# Interface swaps in a nanobody designed against a HicB family antitoxin

The target was a HicB family antitoxin from a type II toxin-antitoxin system of Peptostreptococcus, and the sequence used may represent one domain of the protein. The site combined a short stretch of strand with a helical surface, where methionines and isoleucines lay among histidines and charged residues.

Target sequence: MLNTPYAIAIKEVEGKYHVHIPDFDIATQVDDVDQAIKMGKHMTQIMMAHYREEGKNLPEPFSTDIKVGDYDAVFSI

Starting binder, a nanobody (VHH) of 117 residues: QVQLAESGGGLVQPGGSLRLSCSASGGTSLPDYMGWYRQAPGKQRELVASIFDINRVYTNYADSVKGRFTISRDNVEKRVYLEMNNLKPEDTAVYYCNAKDPDGEYWGQGTQVTVSS

Co-folded model of the target and the binder:
């Protein structure tokens, strides 16, 4: 299964795209929506790899309650 | 397109220190993920240390180097470093700089580190 339980949330604010992954408490902003999508996937993959590299269990997701209405897009990989 | 170049390798006695440097060019900024991998003859390439710099800084180290090696980055000079202390013969390997960004993964050509009496 390629789908992960970790939400990638994107919101446009003042011409910038905020990318947030709540379960890892990481965020950034970029100027372009296509880059926001790519960055969200990249950030999620890197954080999952960091836990594996440390020999730690992935964090239990808590973002399953994210409401789509609070963001312009919410997805997972 | 990001290009990576390592330097700082060499021959050192056990217990010695070396500082590896990796310069990044061809991009506007240093990629958010930077890592050092190493490969000894006849062995698989392994992660040594990584640094992921986004809204916070995350570092990982192989168990075999924890407490002896330190990864750091300089976003202004577009460099990443590996400070290696208390070197052991088992640290002998070619050390590779690695970078990842949303568009791809990049590798340097490697620098030889040899720890021998």
């Amino acid at each position: 299964m390629l789908n992960t339980p970790y939400a990638i949330a994107i919101k446009e604010v003042e011409g910038k795209y905020h990318v947030h992954i709540p379960d890892f408490d990481i965020a950034t902003q970029v100027d372009d929506v296509d880059q926001a999508i790519k960055m969200g996937k990249h950030m999620t993959q890197i954080m999952m790899a960091h836990y594996r590299e440390e020999g730690k269990n992935l964090p239990e997701p808590f973002s399953t309650d994210i409401k789509v209405g609070d963001y312009d897009a919410v997805f997972s990989i | 397109q990001v290009q990576l170049a390592e330097s700082g390798g060499g021959l050192v006695q056990p217990g010695g220190s070396l500082r590896l440097s990796c310069s990044a060019s061809g991009g506007t900024s240093l990629p958010d993920y930077m890592g050092w991998y190493r490969q000894a003859p006849g062995k698989q390439r392994e992660l040594v240390a990584s640094i992921f710099d986004i809204n916070r800084v995350y570092t990982n180290y192989a168990d075999s180097v924890k407490g002896r090696f330190t990864i750091s980055r300089d976003n202004v000079e577009k460099r990443v470093y590996l400070e290696m202390n208390n070197l052991k013969p088992e640290d002998t390997a070619v050390y590779y700089c690695n970078a990842k960004d949303p568009d791809g993964e990049y590798w340097g050509q490697g620098t030889q580190v040899t720890v021998s009496s």

All structures and binding effects were predicted from computed models rather than measured. Numbering runs sequentially along each chain and follows no antibody scheme. Every swap was made in the binder, and each mutant was compared with its parent, the best design up to that point.

In the starting model, the binder's CDR2 loop lay against target strand residues D25 to T28 and target helix residues M43, I46, M47 and H50. CDR1 met target H42 and I46, while CDR3 also reached target K38 and M39.

## N55→K + K100→Y + D101→Y

The N55→K + K100→Y + D101→Y mutant was predicted to bind far less tightly than the starting design. In the parent, N55 hydrogen-bonded to the backbone of target A27, K100 rested against target I46, and D101 grazed target H42. The mutant could not be placed reliably, so it was unclear which of the bulkier side chains fitted poorly.

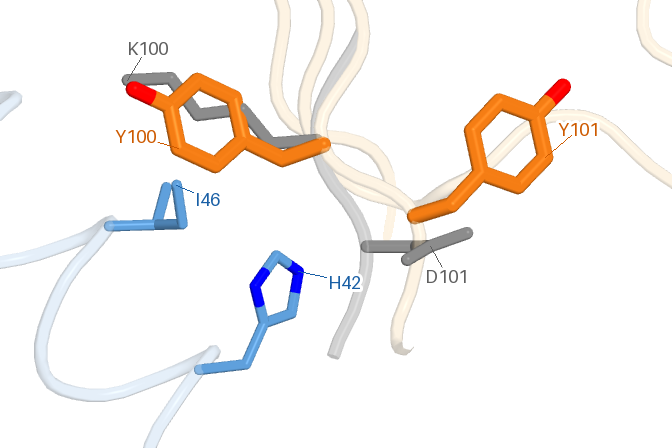
K100→Y + D101→Y laid onto the parent's pose near target H42 and I46, with old side chains in gray, new ones in orange and target residues in blue. Here and below, any dashes link polar atoms that lie close in one sampled model; the text counts only contacts that most of the models share.

## D32→T + N55→Y + D101→E

Relative to the parent, D32→T + N55→Y + D101→E was expected to bind much worse. The swaps removed the D32 carboxylate that hydrogen-bonded to target H42 and put a large ring where N55 had fitted against target I26 and A27. Either could have been costly, but no dependable model of the complex emerged.

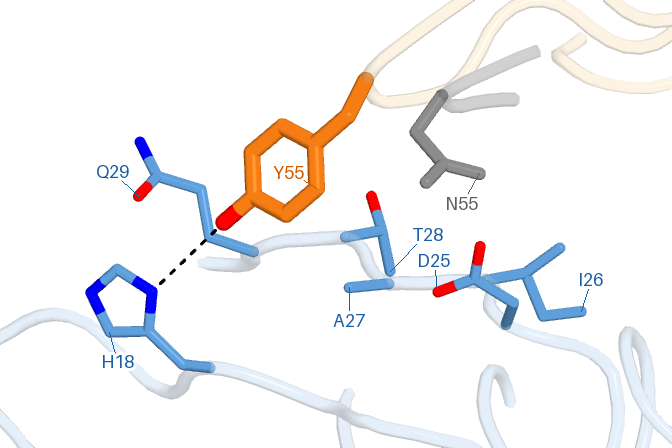
N55→Y with target H18 and D25 to Q29.

## R56→T + T59→H + D103→L

For R56→T + T59→H + D103→L, computed binding was far weaker than the parent's. Binder R56 had formed a salt bridge with target D25, as had D103 with target K38, whereas T59 only brushed target E54. The mutant's position was uncertain, but neither threonine nor leucine can pair with a charge, which may explain the decline.

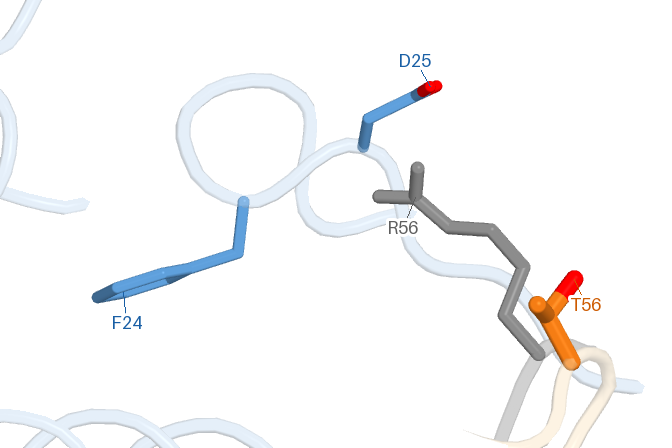
R56→T beside target F24 and D25.

## Y33→D + I54→A + T59→F

The prediction for Y33→D + I54→A + T59→F was a large reduction in binding. Binder Y33 had leaned on target I46, and I54 on target I26, T28 and M43. No reliable pose was obtained, although a charged aspartate and a small alanine would plausibly cover this largely nonpolar surface poorly.

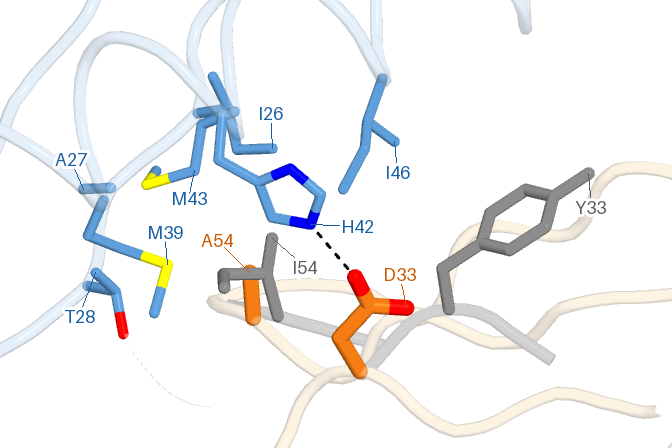
I54→A + Y33→D near target I26, T28, M43 and I46.

## F52→L + Y58→N + P102→D

Set against the parent, F52→L + Y58→N + P102→D came out far worse in predicted binding. The rings of binder F52 and Y58 had together covered target I26, M43, I46, M47 and H50, while P102 sat against target K38, M39 and H42. Loss of hydrophobic surface was a likely cause, though the new contacts could not be established.

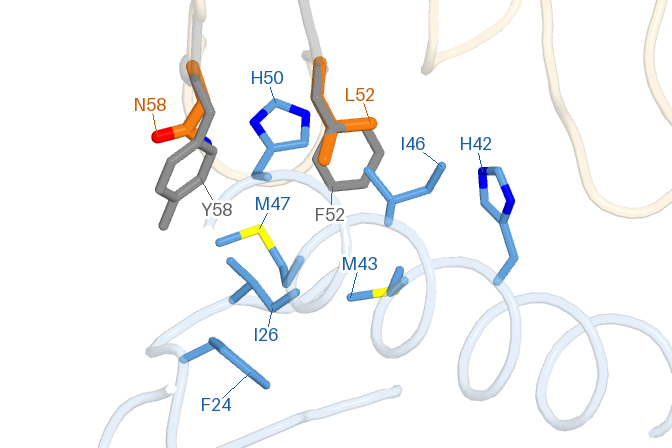
F52→L + Y58→N laid onto the parent's pose near target I26, M43, I46, M47 and H50.

## F52→W + N55→Y

The F52→W + N55→Y mutant showed sharply reduced predicted binding, so the starting design remained the parent. Both swaps enlarged side chains already in contact, F52 with target M43, I46 and M47, and N55 with the target strand. Crowding was possible, but the model was too uncertain to show it.

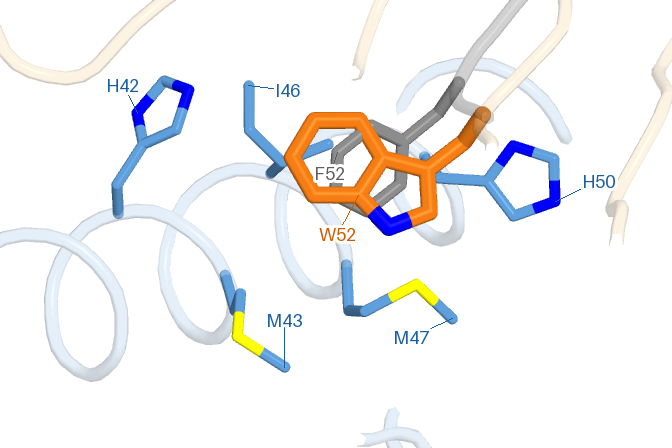
F52→W among target H42, M43, I46, M47 and H50.

## I54→V + R56→K

The I54→V + R56→K mutant was predicted to bind more tightly than the parent and took its place. The shorter V54 only skimmed target I26, A27, M39 and M43. K56 kept the salt bridge and backbone hydrogen bond with target D25, but lacked arginine's bond to the backbone of target F24. Charge pairing was thus preserved, yet the lighter contacts did not explain the gain.

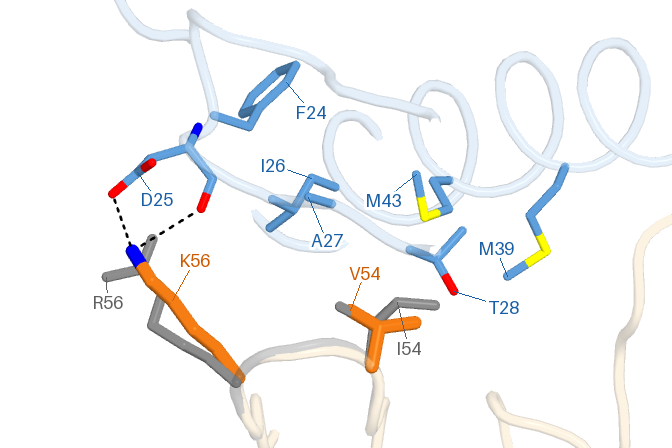
I54→V + R56→K with target F24 to T28, M39 and M43.

## D32→N + K100→R

Relative to the new parent, D32→N + K100→R was expected to bind much worse. N32 lost aspartate's hydrogen bond to target H42 and merely grazed target M39. R100 made only glancing contact with target H42 and I46, and binder framework residue L47 came away from target E53. The hold on the helical surface appeared to have loosened, though neither swap could be singled out.

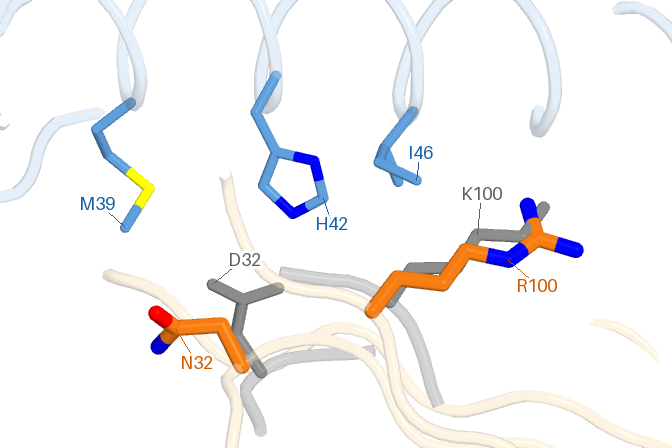
K100→R + D32→N near target M39, H42 and I46.

## F52→W + D101→K

For F52→W + D101→K, computed binding was far weaker than the parent's, and no trustworthy pose was found. This repeat result with tryptophan suggested that it was too large for the place F52 occupied against target M43, I46 and M47. Reversing the charge of binder D101, near target H42, may also have contributed.

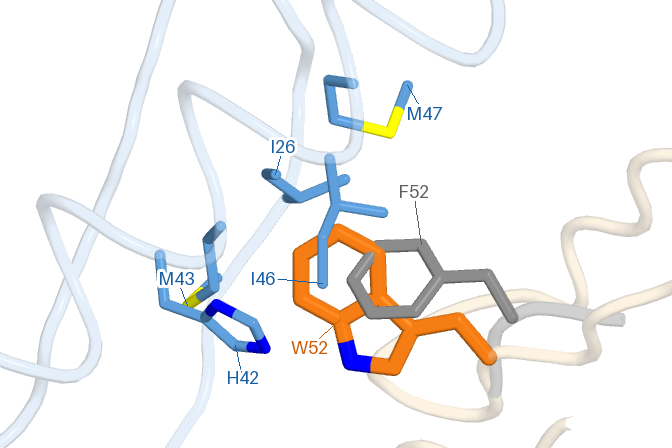
F52→W with target I26, H42, M43, I46 and M47.

## V54→I + Y58→F

The prediction for V54→I + Y58→F was enhanced binding, and both swaps were carried forward. The restored I54 regained close contact with target I26, T28 and M43, while F58 covered target I26, M47 and H50 as tyrosine had. The original hydrogen bond from Y58 to the backbone of target F24 was already absent in the parent, so the hydroxyl may have been dispensable. Fuller packing, removal of that polar group, or both could account for the gain.

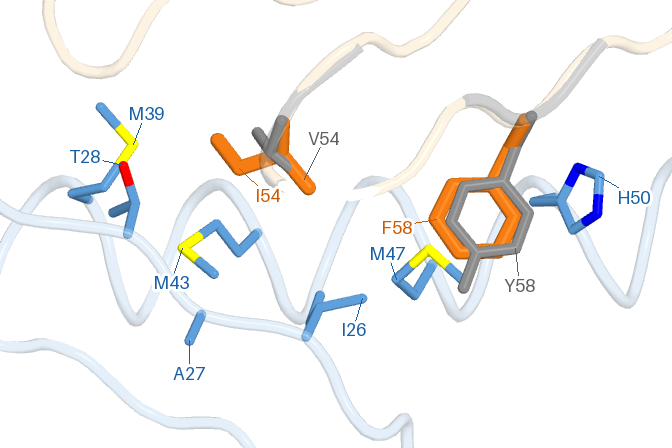
Y58→F + V54→I near target I26, T28, M43, M47 and H50.

## D32→N + K56→R

Set against the parent, D32→N + K56→R came out worse in predicted binding and was dropped. R56 kept the salt bridge with target D25 and again reached the backbone of target F24, but no longer lay closely against D25. N32 once more gave up the hydrogen bond to target H42, perhaps because an amide is a weaker acceptor than a carboxylate.

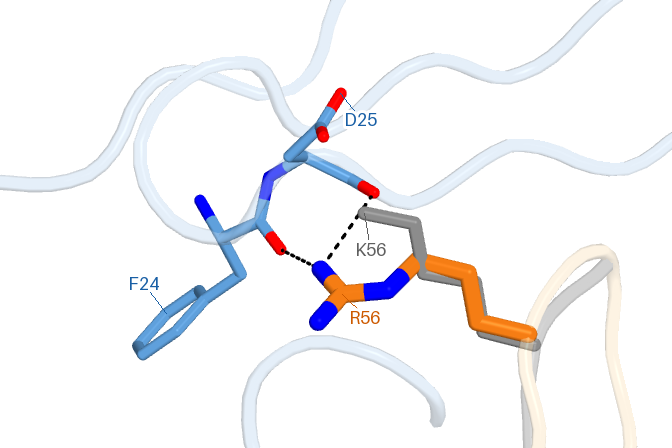
K56→R beside target F24 and D25.

## T28→S + D32→F + F52→I

The T28→S + D32→F + F52→I mutant showed improved predicted binding and became the parent. F32 exchanged the hydrogen bond to target H42 for contact with target T28, M39 and M43, where flexible methionines can accommodate an aromatic ring. I52 kept target I46 and M47 and reached H50 in place of M43. Binder position 28 made no lasting contact before or after.

Elsewhere, the backbone of binder K100 gained a hydrogen bond to target H42, while I54 lost its packing against target T28 and N60 its packing against target H50. Better coverage of the methionines plausibly helped, but no swap was tested alone.

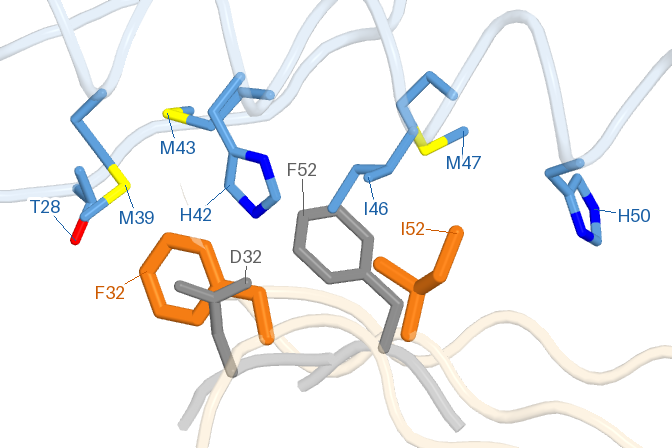
F52→I + D32→F with target T28, M39, H42, M43, I46, M47 and H50.

## I54→F + K100→R

The I54→F + K100→R mutant was predicted to bind less tightly than the parent. F54 reached target I26 and I46 as well as M43, and R100 retained the backbone hydrogen bond to target H42. However, binder F32 lost contact with target M43, and N60 lost its hydrogen bond to target E53. The new ring may have competed with F32 for the same surface.

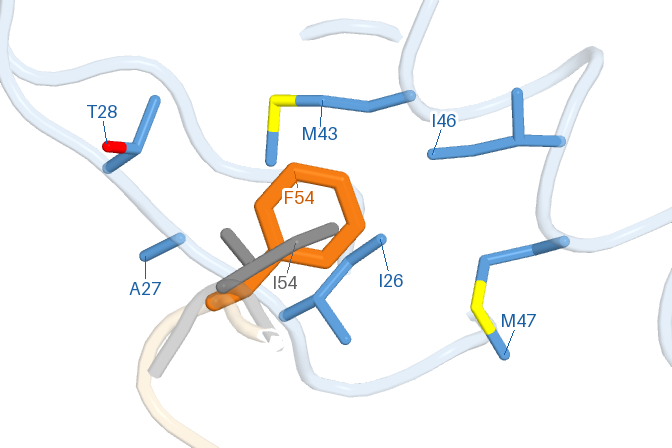
I54→F near target I26, A27, T28, M43, I46 and M47.

## I52→L + F58→Y

Relative to the parent, I52→L + F58→Y was expected to bind worse. L52 no longer reached target H50, and Y58 lost target I26. Binder N60 gave up its hydrogen bonds to target H50 and the E53 side chain, bonding to the E53 backbone instead. Small changes in shape and polarity thus seemed to disturb the neighboring polar contacts.

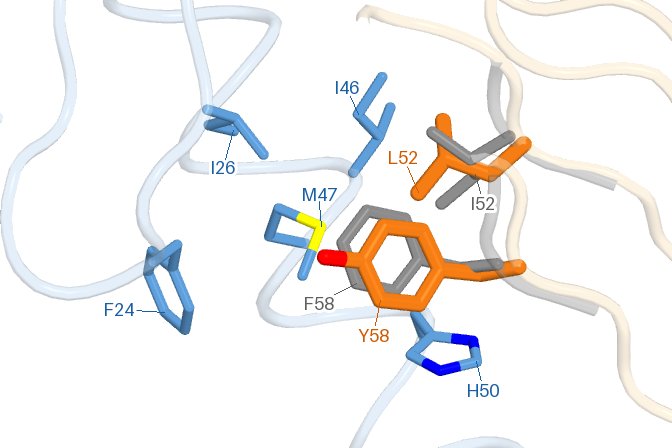
F58→Y + I52→L with target F24, I26, I46, M47 and H50.

## Y33→L + I52→L

For Y33→L + I52→L, computed binding was far weaker than the parent's. Binder Y33 had both rested on target I46 and hydrogen-bonded to target E53, a dual role that leucine cannot fill. L52 may also have fitted target I46, M47 and H50 less well than isoleucine, but the mutant's placement was too doubtful to confirm this.

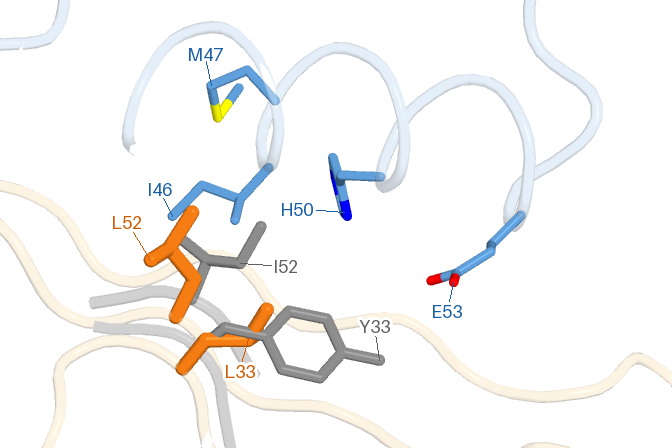
I52→L + Y33→L near target I46, M47, H50 and E53.

## N55→T + F58→Q + T59→V

The prediction for N55→T + F58→Q + T59→V was a large loss of binding, and the parent was retained. No credible pose emerged. The shorter T55 may have missed the backbone of target A27, and polar Q58 was probably a poor substitute for a ring against target I26, M47 and H50. T59 had made only marginal contact with target H50 and E54.

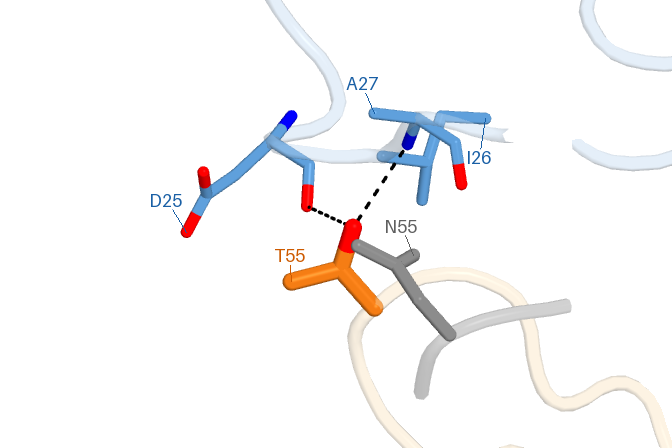
N55→T beside target D25, I26 and A27.

## T28→S + D32→F + F52→I + R56→K + Y58→F

The best design overall differed from the start by these five swaps. Its predicted binding was far better than that of the starting design, and its interface was modelled with moderate confidence.

Final sequence: QVQLAESGGGLVQPGGSLRLSCSASGGSSLPFYMGWYRQAPGKQRELVASIIDINKVFTNYADSVKGRFTISRDNVEKRVYLEMNNLKPEDTAVYYCNAKDPDGEYWGQGTQVTVSS

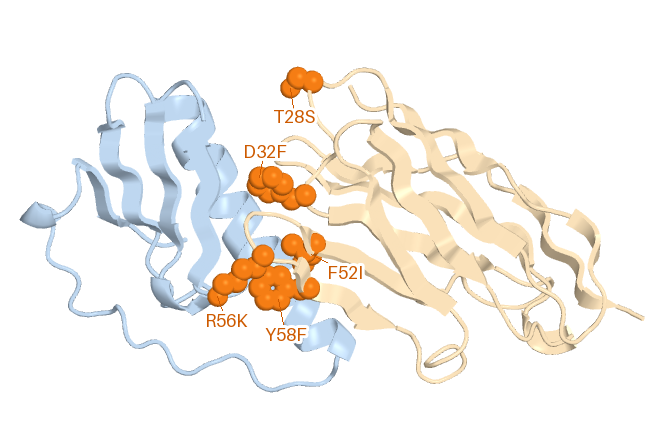
The whole final complex, with the target in pale blue, the binder in pale orange and the side chains that differ from the start as orange spheres.

The predictions favored a hydrophobic center of closely matched shape. Binder F32 and I54 shared target M43, F32 also covered target T28 and M39, and I52 and F58 together spanned target I26, I46, M47 and H50. Binder Y33 supplied a ring for target I46 and a hydroxyl for target E53, while P102 lay against target K38, M39 and H42.

Around this center, the favored design carried complementary charges, K56 for target D25 and D103 for target K38. Compact polar side chains provided hydrogen bonds: N55 to the backbone of target A27, S50 to target E53, and N60 to target H50 and E53. The backbone of K100 engaged target H42.

Because swaps always came in combination, preferences at single positions remained inferences. With that caveat, the predictions disfavored mutants that removed the salt bridges, replaced binder Y33, N55, T59, K100 or D101, or carried asparagine at 32, tryptophan or leucine at 52, alanine or phenylalanine at 54, or an amide in place of the ring at 58.